# Antibody Fv variants against an Aeromonas DUF3630 family protein

The target is a DUF3630 family protein from Aeromonas: MDEASGTLLLAHHNLDWDNFPALAAGLLDEWELELLLQDSGADRHSWQLGFEGTRIWLHFEHYSGCWLSADDEEGRATLRWLSQRYKD

Starting Fv, numbered sequentially along each chain: VH: EVQLVESGGGLVQPGGSLRLSCAASGFSISDRAIHWVRQAPGKGLEWVGWIFLIVGGTDYADSVKGRFTISADTSKNTAYLQMNSLRAEDTAVYYCARHARSAAYWGQGTLVTVSS VL: DIQMTQSPSSLSASVGDRVTITCRASQDITVMLAWYQQKPGKAPKLLIYSASNLGSGVPSRFSGSGSGTDFTLTISSLQPEDFATYYCQQKDSTPRTFGQGTKVEIK

All structures here are computer models, and all effects on binding are predicted from them, not measured.

Variant 1. Following heavy-chain Ser30→Pro, predicted binding is essentially unaltered. Serine at this CDR-H1 position only grazes target Trp81, and proline does the same, so there seems little to gain or lose. A new contact between heavy-chain Ala33 and target Glu52 brings no evident benefit. The starting design remains the parent.

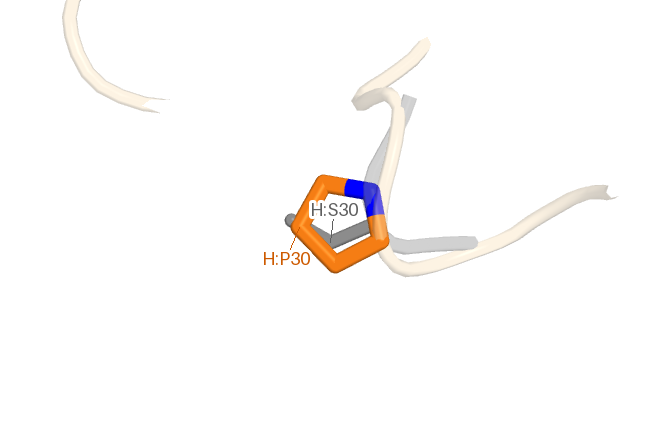
Heavy-chain Ser30→Pro, with no target residue near enough to draw; close-ups show the old side chain in gray, the new one in orange and target residues in blue. Throughout, dashed lines are the polar contacts of just the one model drawn; only those that persist from model to model count as bonds in the text.

Variant 2. Here is the call for heavy-chain Phe52→Gly + Val55→Ile + Arg101→Trp: predicted binding is sharply down. In the parent's CDR-H2, Phe52 lies against target Phe51 and Glu52, and Val55 against target Glu74. Arg101, in CDR-H3, forms a salt bridge with target Asp29 and hydrogen-bonds to the backbone of target Leu28 and Leu33. The variant cannot be placed reliably, so its contacts are unknown. Losing an aromatic ring and a well-connected positive charge is plausibly costly, but no single mutation can be blamed.

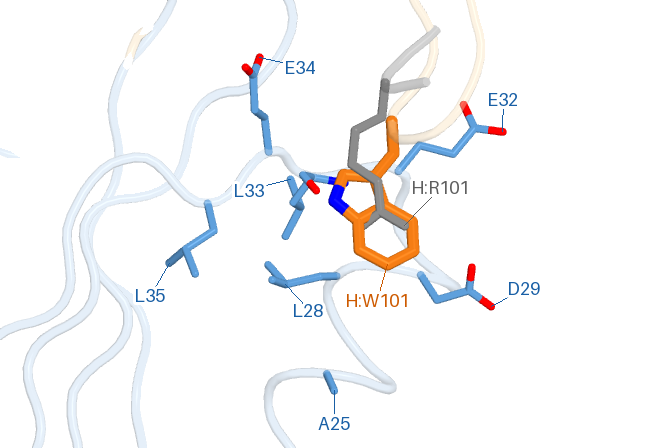
Heavy-chain Arg101→Trp, with target residues including Leu28, Asp29, Leu33 and Glu34.

Variant 3. With heavy-chain Ser30→Pro + Arg98→Phe + Arg101→His in place, the target is predicted to be engaged less well than by the parent. Arg98 in CDR-H3 pairs with target Glu32, whereas Phe98 and Pro30 find no stable contact. His101 touches target Glu32 and keeps the hydrogen bond to the Leu33 backbone, but loses the links to Leu28 and Asp29. Since Pro30 is neutral alone, the likely cause is stripping positive charge from a loop that faces acidic residues.

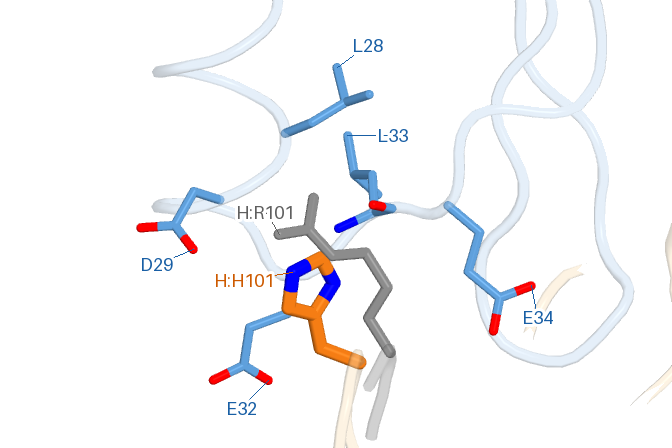
Heavy-chain Arg101→His, with target Leu28, Asp29, Glu32, Leu33 and Glu34.

Variant 4. Following heavy-chain Asp31→Ile, predicted binding is reduced. Asp31 in CDR-H1 rests against Trp81 and forms a salt bridge with Arg85, both on a target helix. Isoleucine might suit the tryptophan but cannot pair with the arginine. That may explain the loss, although the modelled complex is too uncertain to show what isoleucine does.

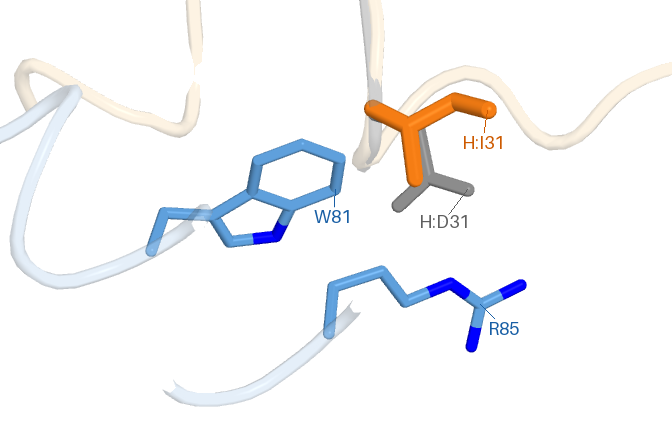
Heavy-chain Asp31→Ile, with target Trp81 and Arg85.

Variant 5. Here is the call for heavy-chain Ala100→His: predicted binding is up. Alanine in CDR-H3 only brushes target Glu32. Histidine reaches target Glu32, Phe51 and Glu52, hydrogen-bonding to the Glu32 backbone and to Glu52. A ring that offers both a flat surface and polar nitrogens appears well suited to this mixed aromatic and acidic patch. This variant becomes the parent.

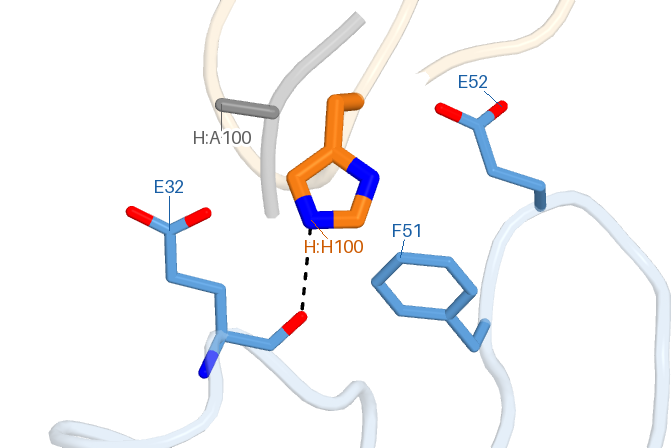
Heavy-chain Ala100→His, with target Glu32, Phe51 and Glu52.

Variant 6. With heavy-chain Phe52→Leu + light-chain Met32→Trp + Asp92→Glu in place, the target is predicted to be engaged less well than by the parent. In CDR-L1, Trp32 keeps methionine's contacts with target Leu36 and Gly53, spreads to Gly50 and Arg55, and hydrogen-bonds to Glu34. In CDR-L3, Glu92 preserves the salt bridge to target Arg55. However, heavy-chain Leu52 loses target Phe51, and light-chain Arg96 loses its hydrogen bond to the target Glu52 backbone. These losses may outweigh the wider footprint, though the mutations are not separated.

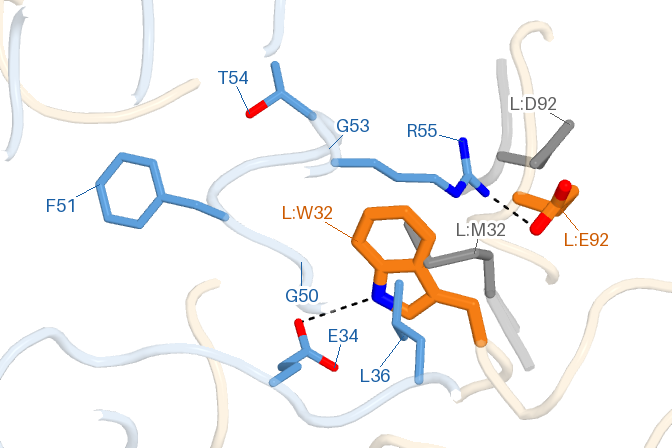
Light-chain Met32→Trp + Asp92→Glu, with target residues including Glu34, Leu36, Gly53 and Arg55.

Variant 7. Following light-chain Lys91→Gln, predicted binding is about the same. This CDR-L3 lysine pairs with target Glu34 in the starting model, but in the current parent it merely skims target Gly53, as does glutamine. Its charge therefore seems dispensable. Light-chain Met32 loses contact with target Gly53 at no apparent cost, and the parent is retained.

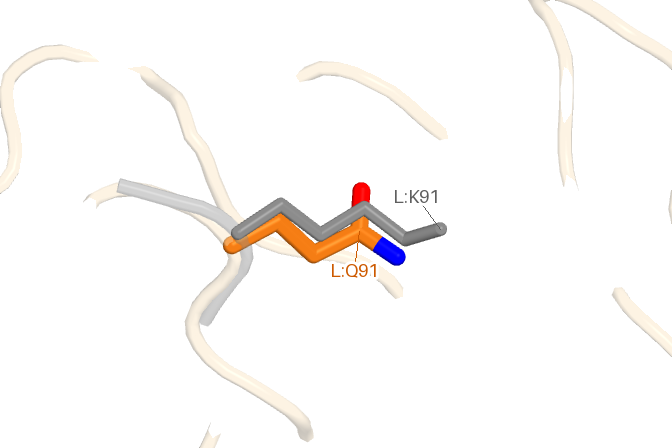
Light-chain Lys91→Gln, with no target residue near enough to draw.

Variant 8. Here is the call for heavy-chain Asp31→Gly + Arg32→Phe + light-chain Tyr49→Trp: predicted binding is far down. The parent's heavy-chain Arg32 forms salt bridges with target Glu32 and Glu52 and lies against Phe51, while Asp31 leans on target Trp81. Phenylalanine and glycine leave only glancing contacts. Trp49, in the light-chain framework, meets target Glu34 more fully than tyrosine does. The weakened CDR-H1 contacts are the likeliest cause, but each mutation's share is unknown.

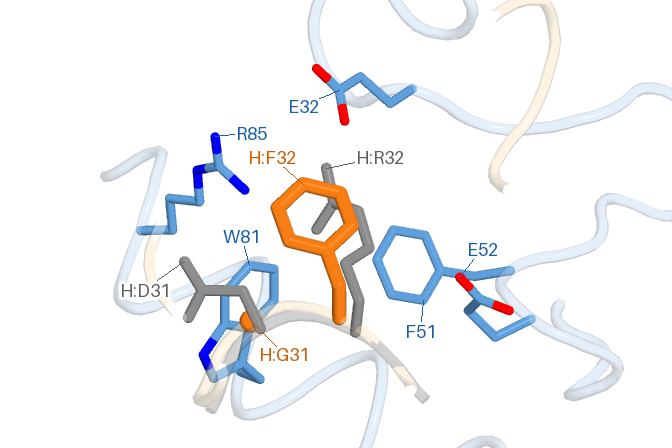
Heavy-chain Arg32→Phe + Asp31→Gly, with target Glu32, Phe51, Glu52, Trp81 and Arg85.

Variant 9. With light-chain Ser50→Tyr in place, the target is predicted to be engaged less well than by the parent. Serine in CDR-L2 hardly reaches target Glu34, whereas tyrosine hydrogen-bonds to it and lies against Leu36. The heavy chain gains contacts with target Glu52 and Thr54, but its Ile54 and His100 both lose target Phe51, and His100 loses its bond to the target Glu32 backbone. The bulky ring may shift the whole Fv, trading useful contacts for poorer ones.

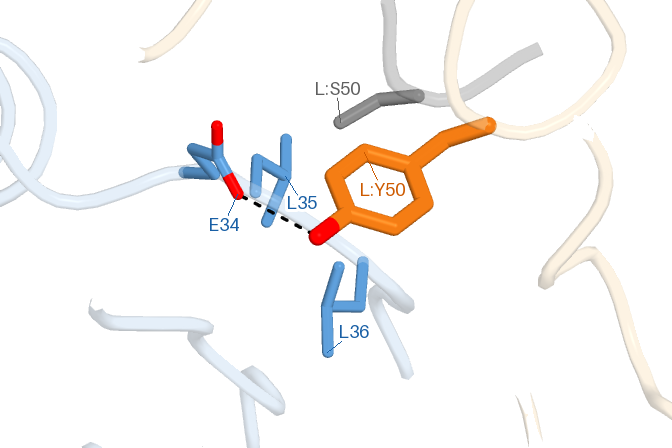
Light-chain Ser50→Tyr, with target Glu34, Leu35 and Leu36.

Variant 10. Following light-chain Tyr49→Ser, predicted binding is reduced. The framework tyrosine only grazes target Glu34, and serine makes no lasting contact. Elsewhere, heavy-chain His100 and light-chain Arg96 lose their hydrogen bonds to the backbone of target Glu32 and Glu52, respectively. Tyr49 may therefore matter indirectly, by supporting the neighboring loops.

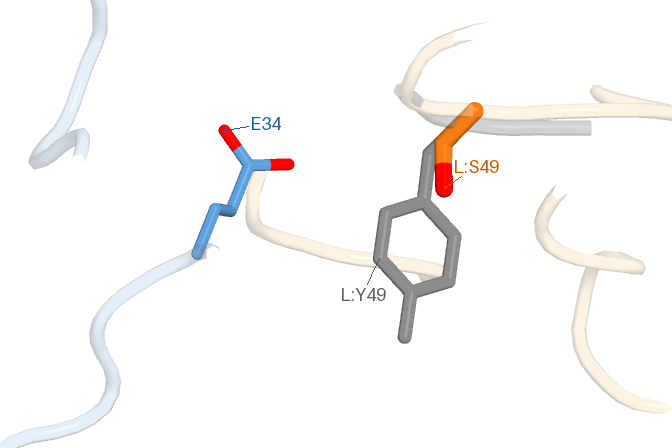
Light-chain Tyr49→Ser, with target Glu34.

Variant 11. Here is the call for light-chain Ser50→Asp: predicted binding is flat. Aspartate turns a marginal contact into a negative charge close to target Glu34, while light-chain Met32 gains contact with target Arg55. The contacts do not establish why the expected repulsion is tolerated. Taken with Tyr50, this suggests that size matters more than charge here. The parent stands.

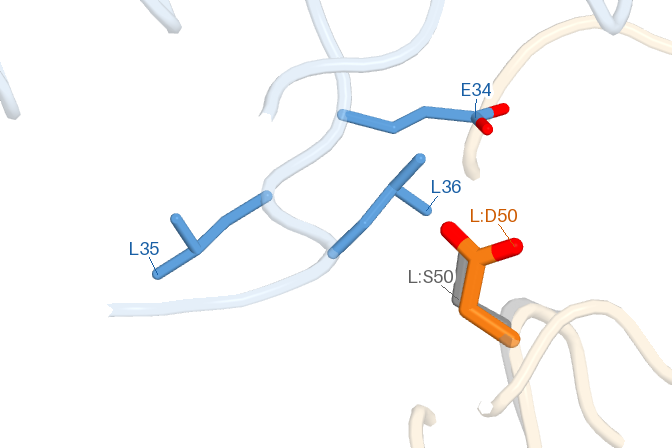
Light-chain Ser50→Asp, with target Glu34, Leu35 and Leu36.

Variant 12. With heavy-chain Val55→Asn in place, the target is predicted to be engaged less well than by the parent. Valine sits against target Glu74, while asparagine touches Ala77 on the same helix without gaining a hydrogen bond. Heavy-chain Arg101 also loses contact with target Glu34. A polar amide with no partner probably fits this spot less well than a compact nonpolar group.

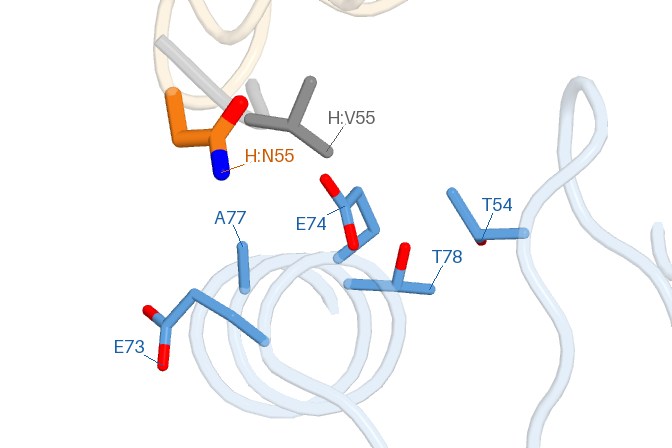
Heavy-chain Val55→Asn, with target residues including Glu74, Ala77 and Thr78.

Variant 13. Following light-chain Met32→Glu + Lys91→Gln + Asp92→Gln, predicted binding is enhanced. Glu32 keeps methionine's contact with target Leu36, gives up Gly53, and takes over the salt bridge to target Arg55 from Asp92. Gln92 now makes a backbone hydrogen bond with that arginine, and Gln91 stays marginal. As Lys91→Gln is neutral alone, the gain plausibly comes from the new arrangement around Arg55, though no mutation can be credited individually. All three carry forward in the new parent.

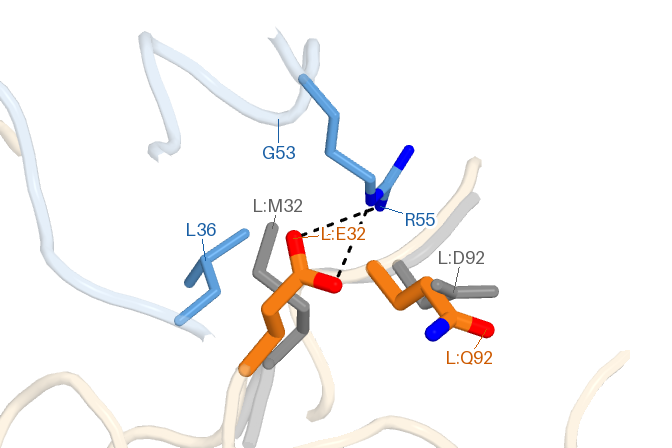
Light-chain Met32→Glu + Asp92→Gln, with target Leu36, Gly53 and Arg55.

Variant 14. Here is the call for heavy-chain Ala33→Thr + His99→Tyr + light-chain Glu32→Thr: predicted binding is steeply down. Heavy-chain Thr33 adds hydrogen bonds with target Glu52, which alanine only skims, and Tyr99 stays as peripheral as histidine. Light-chain Thr32 loses both target Leu36 and the Arg55 salt bridge, leaving that arginine without an acidic partner. Heavy-chain Phe52, Val55 and His100 also shed contacts. The shorter, uncharged light-chain residue is a likely contributor, but the heavy-chain mutations may share the blame.

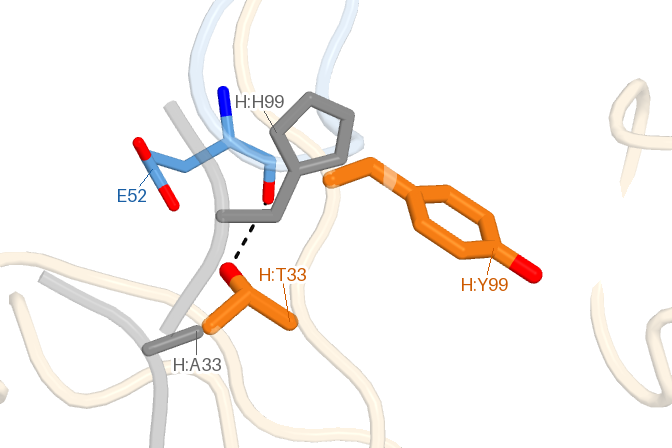
Heavy-chain Ala33→Thr + His99→Tyr, with target Glu52.

Variant 15. With heavy-chain Ser30→Met + His99→Arg + His100→Ser in place, the target is predicted to be engaged about as well as by the parent. Met30, like serine, only grazes target Trp81. Ser100 gives up histidine's hydrogen bonds and ring contacts, while Arg99 turns a marginal position into a salt bridge with target Glu34. The gain may offset the loss, which would mean CDR-H3 has more than one way to meet this acidic surface. The parent is kept.

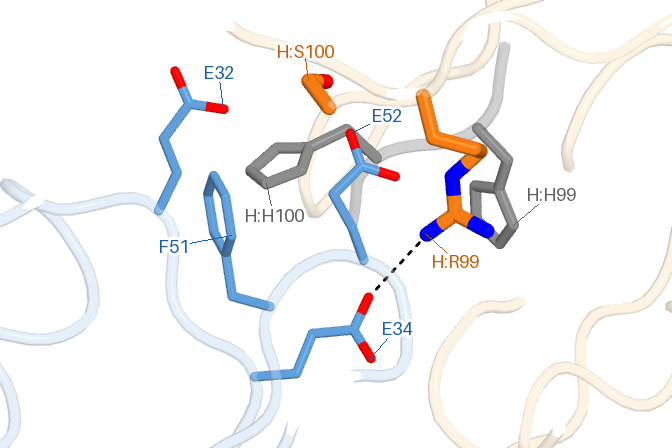
Heavy-chain His100→Ser + His99→Arg, with target Glu32, Glu34, Phe51 and Glu52.

Variant 16. Following heavy-chain Ala33→Gly, predicted binding is enhanced. Alanine in CDR-H1 scarcely meets target Glu52, but glycine hydrogen-bonds to it through the backbone. This comes at the expense of heavy-chain Arg32's salt bridge to target Glu52 and His100's packing against target Glu32. Removing the methyl group may let the loop sit closer or with less strain. The bond alone is not a full explanation, since it also appears in the weaker variants 9 and 14. This variant becomes the parent.

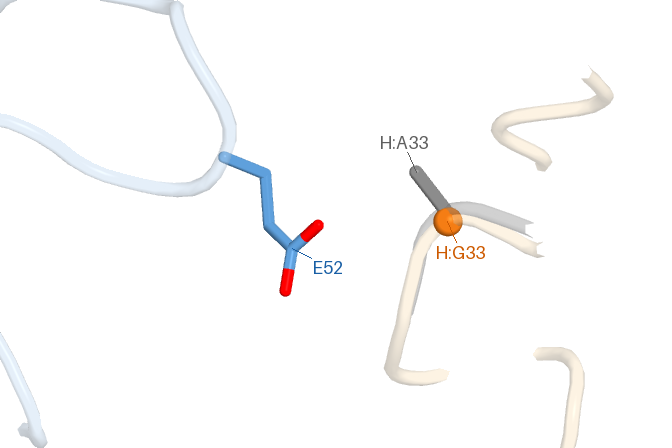
Heavy-chain Ala33→Gly, with target Glu52.

Variant 17. Here is the call for heavy-chain Asp31→Gln + His100→Asn + light-chain Arg96→Glu: predicted binding is far down. The mutations remove the charge that pairs with target Arg85 and the ring that lies against target Phe51 and Glu52. They also replace the CDR-L3 arginine that hydrogen-bonds to the Glu52 backbone with an acid that could repel that residue. No dependable model of the complex emerges, so these explanations remain inferences, and the parent stays.

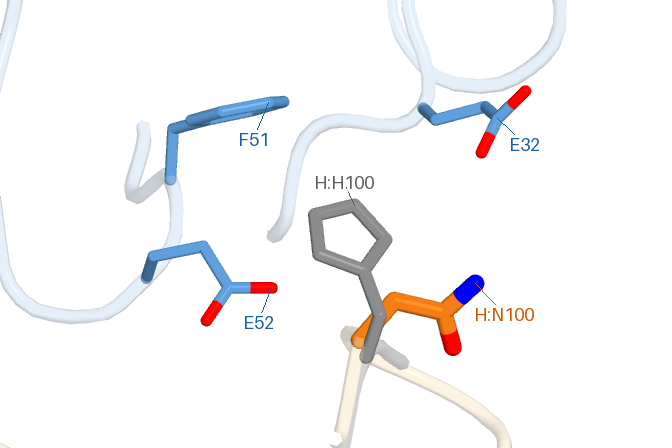
Heavy-chain His100→Asn, overlaid on the earlier design's pose, with target Glu32, Phe51 and Glu52.

The best design overall is variant 16, which carries heavy-chain Ala33→Gly + Ala100→His and light-chain Met32→Glu + Lys91→Gln + Asp92→Gln. Its interface is modelled with confidence, and it is predicted to bind far better than the starting Fv.

Final sequence: VH: EVQLVESGGGLVQPGGSLRLSCAASGFSISDRGIHWVRQAPGKGLEWVGWIFLIVGGTDYADSVKGRFTISADTSKNTAYLQMNSLRAEDTAVYYCARHHRSAAYWGQGTLVTVSS VL: DIQMTQSPSSLSASVGDRVTITCRASQDITVELAWYQQKPGKAPKLLIYSASNLGSGVPSRFSGSGSGTDFTLTISSLQPEDFATYYCQQQQSTPRTFGQGTKVEIK

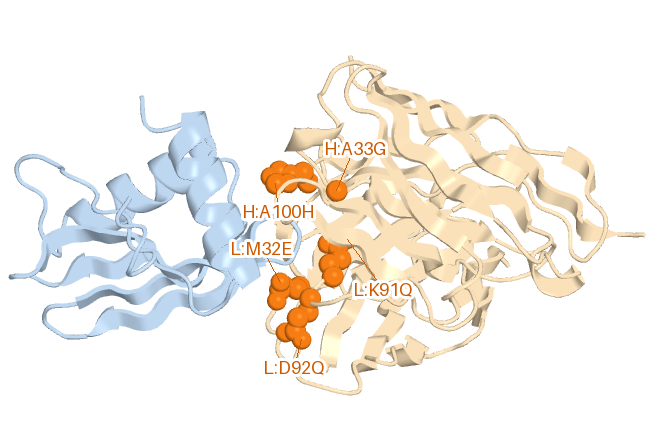
The final complex, with the target in pale blue, the binder in pale orange and side chains that differ from the start as orange spheres.

The predictions favor a binder that meets the target's acidic patch of Asp29, Glu32, Glu34 and Glu52 with positive charge and hydrogen-bond donors. Heavy-chain Arg32 and Arg101 supply the salt bridges, while heavy-chain His100 and light-chain Arg96 bond to exposed target backbone. Heavy-chain position 33 does best as glycine, with its own backbone meeting target Glu52. Target Phe51 and Trp81 are covered by aromatic and nonpolar groups, namely heavy-chain Phe52, Ile54 and His100, and target Glu74 by the compact heavy-chain Val55.

The target's arginines favor acidic partners: heavy-chain Asp31 for Arg85, and light-chain Glu32 for Arg55, supported by a backbone hydrogen bond from light-chain Gln92. Heavy-chain position 30 and light-chain position 91 appear tolerant of the changes tried.

The predictions argue against isoleucine at heavy-chain 31, asparagine at heavy-chain 55, a bulky ring at light-chain 50 and shrinking light-chain Tyr49. They also disfavor removing the interface arginines or heavy-chain Phe52, although that evidence comes only from combined mutations. Above all, they discourage adding local contacts at the cost of those already made with target Phe51 and the backbone of Glu32 and Glu52.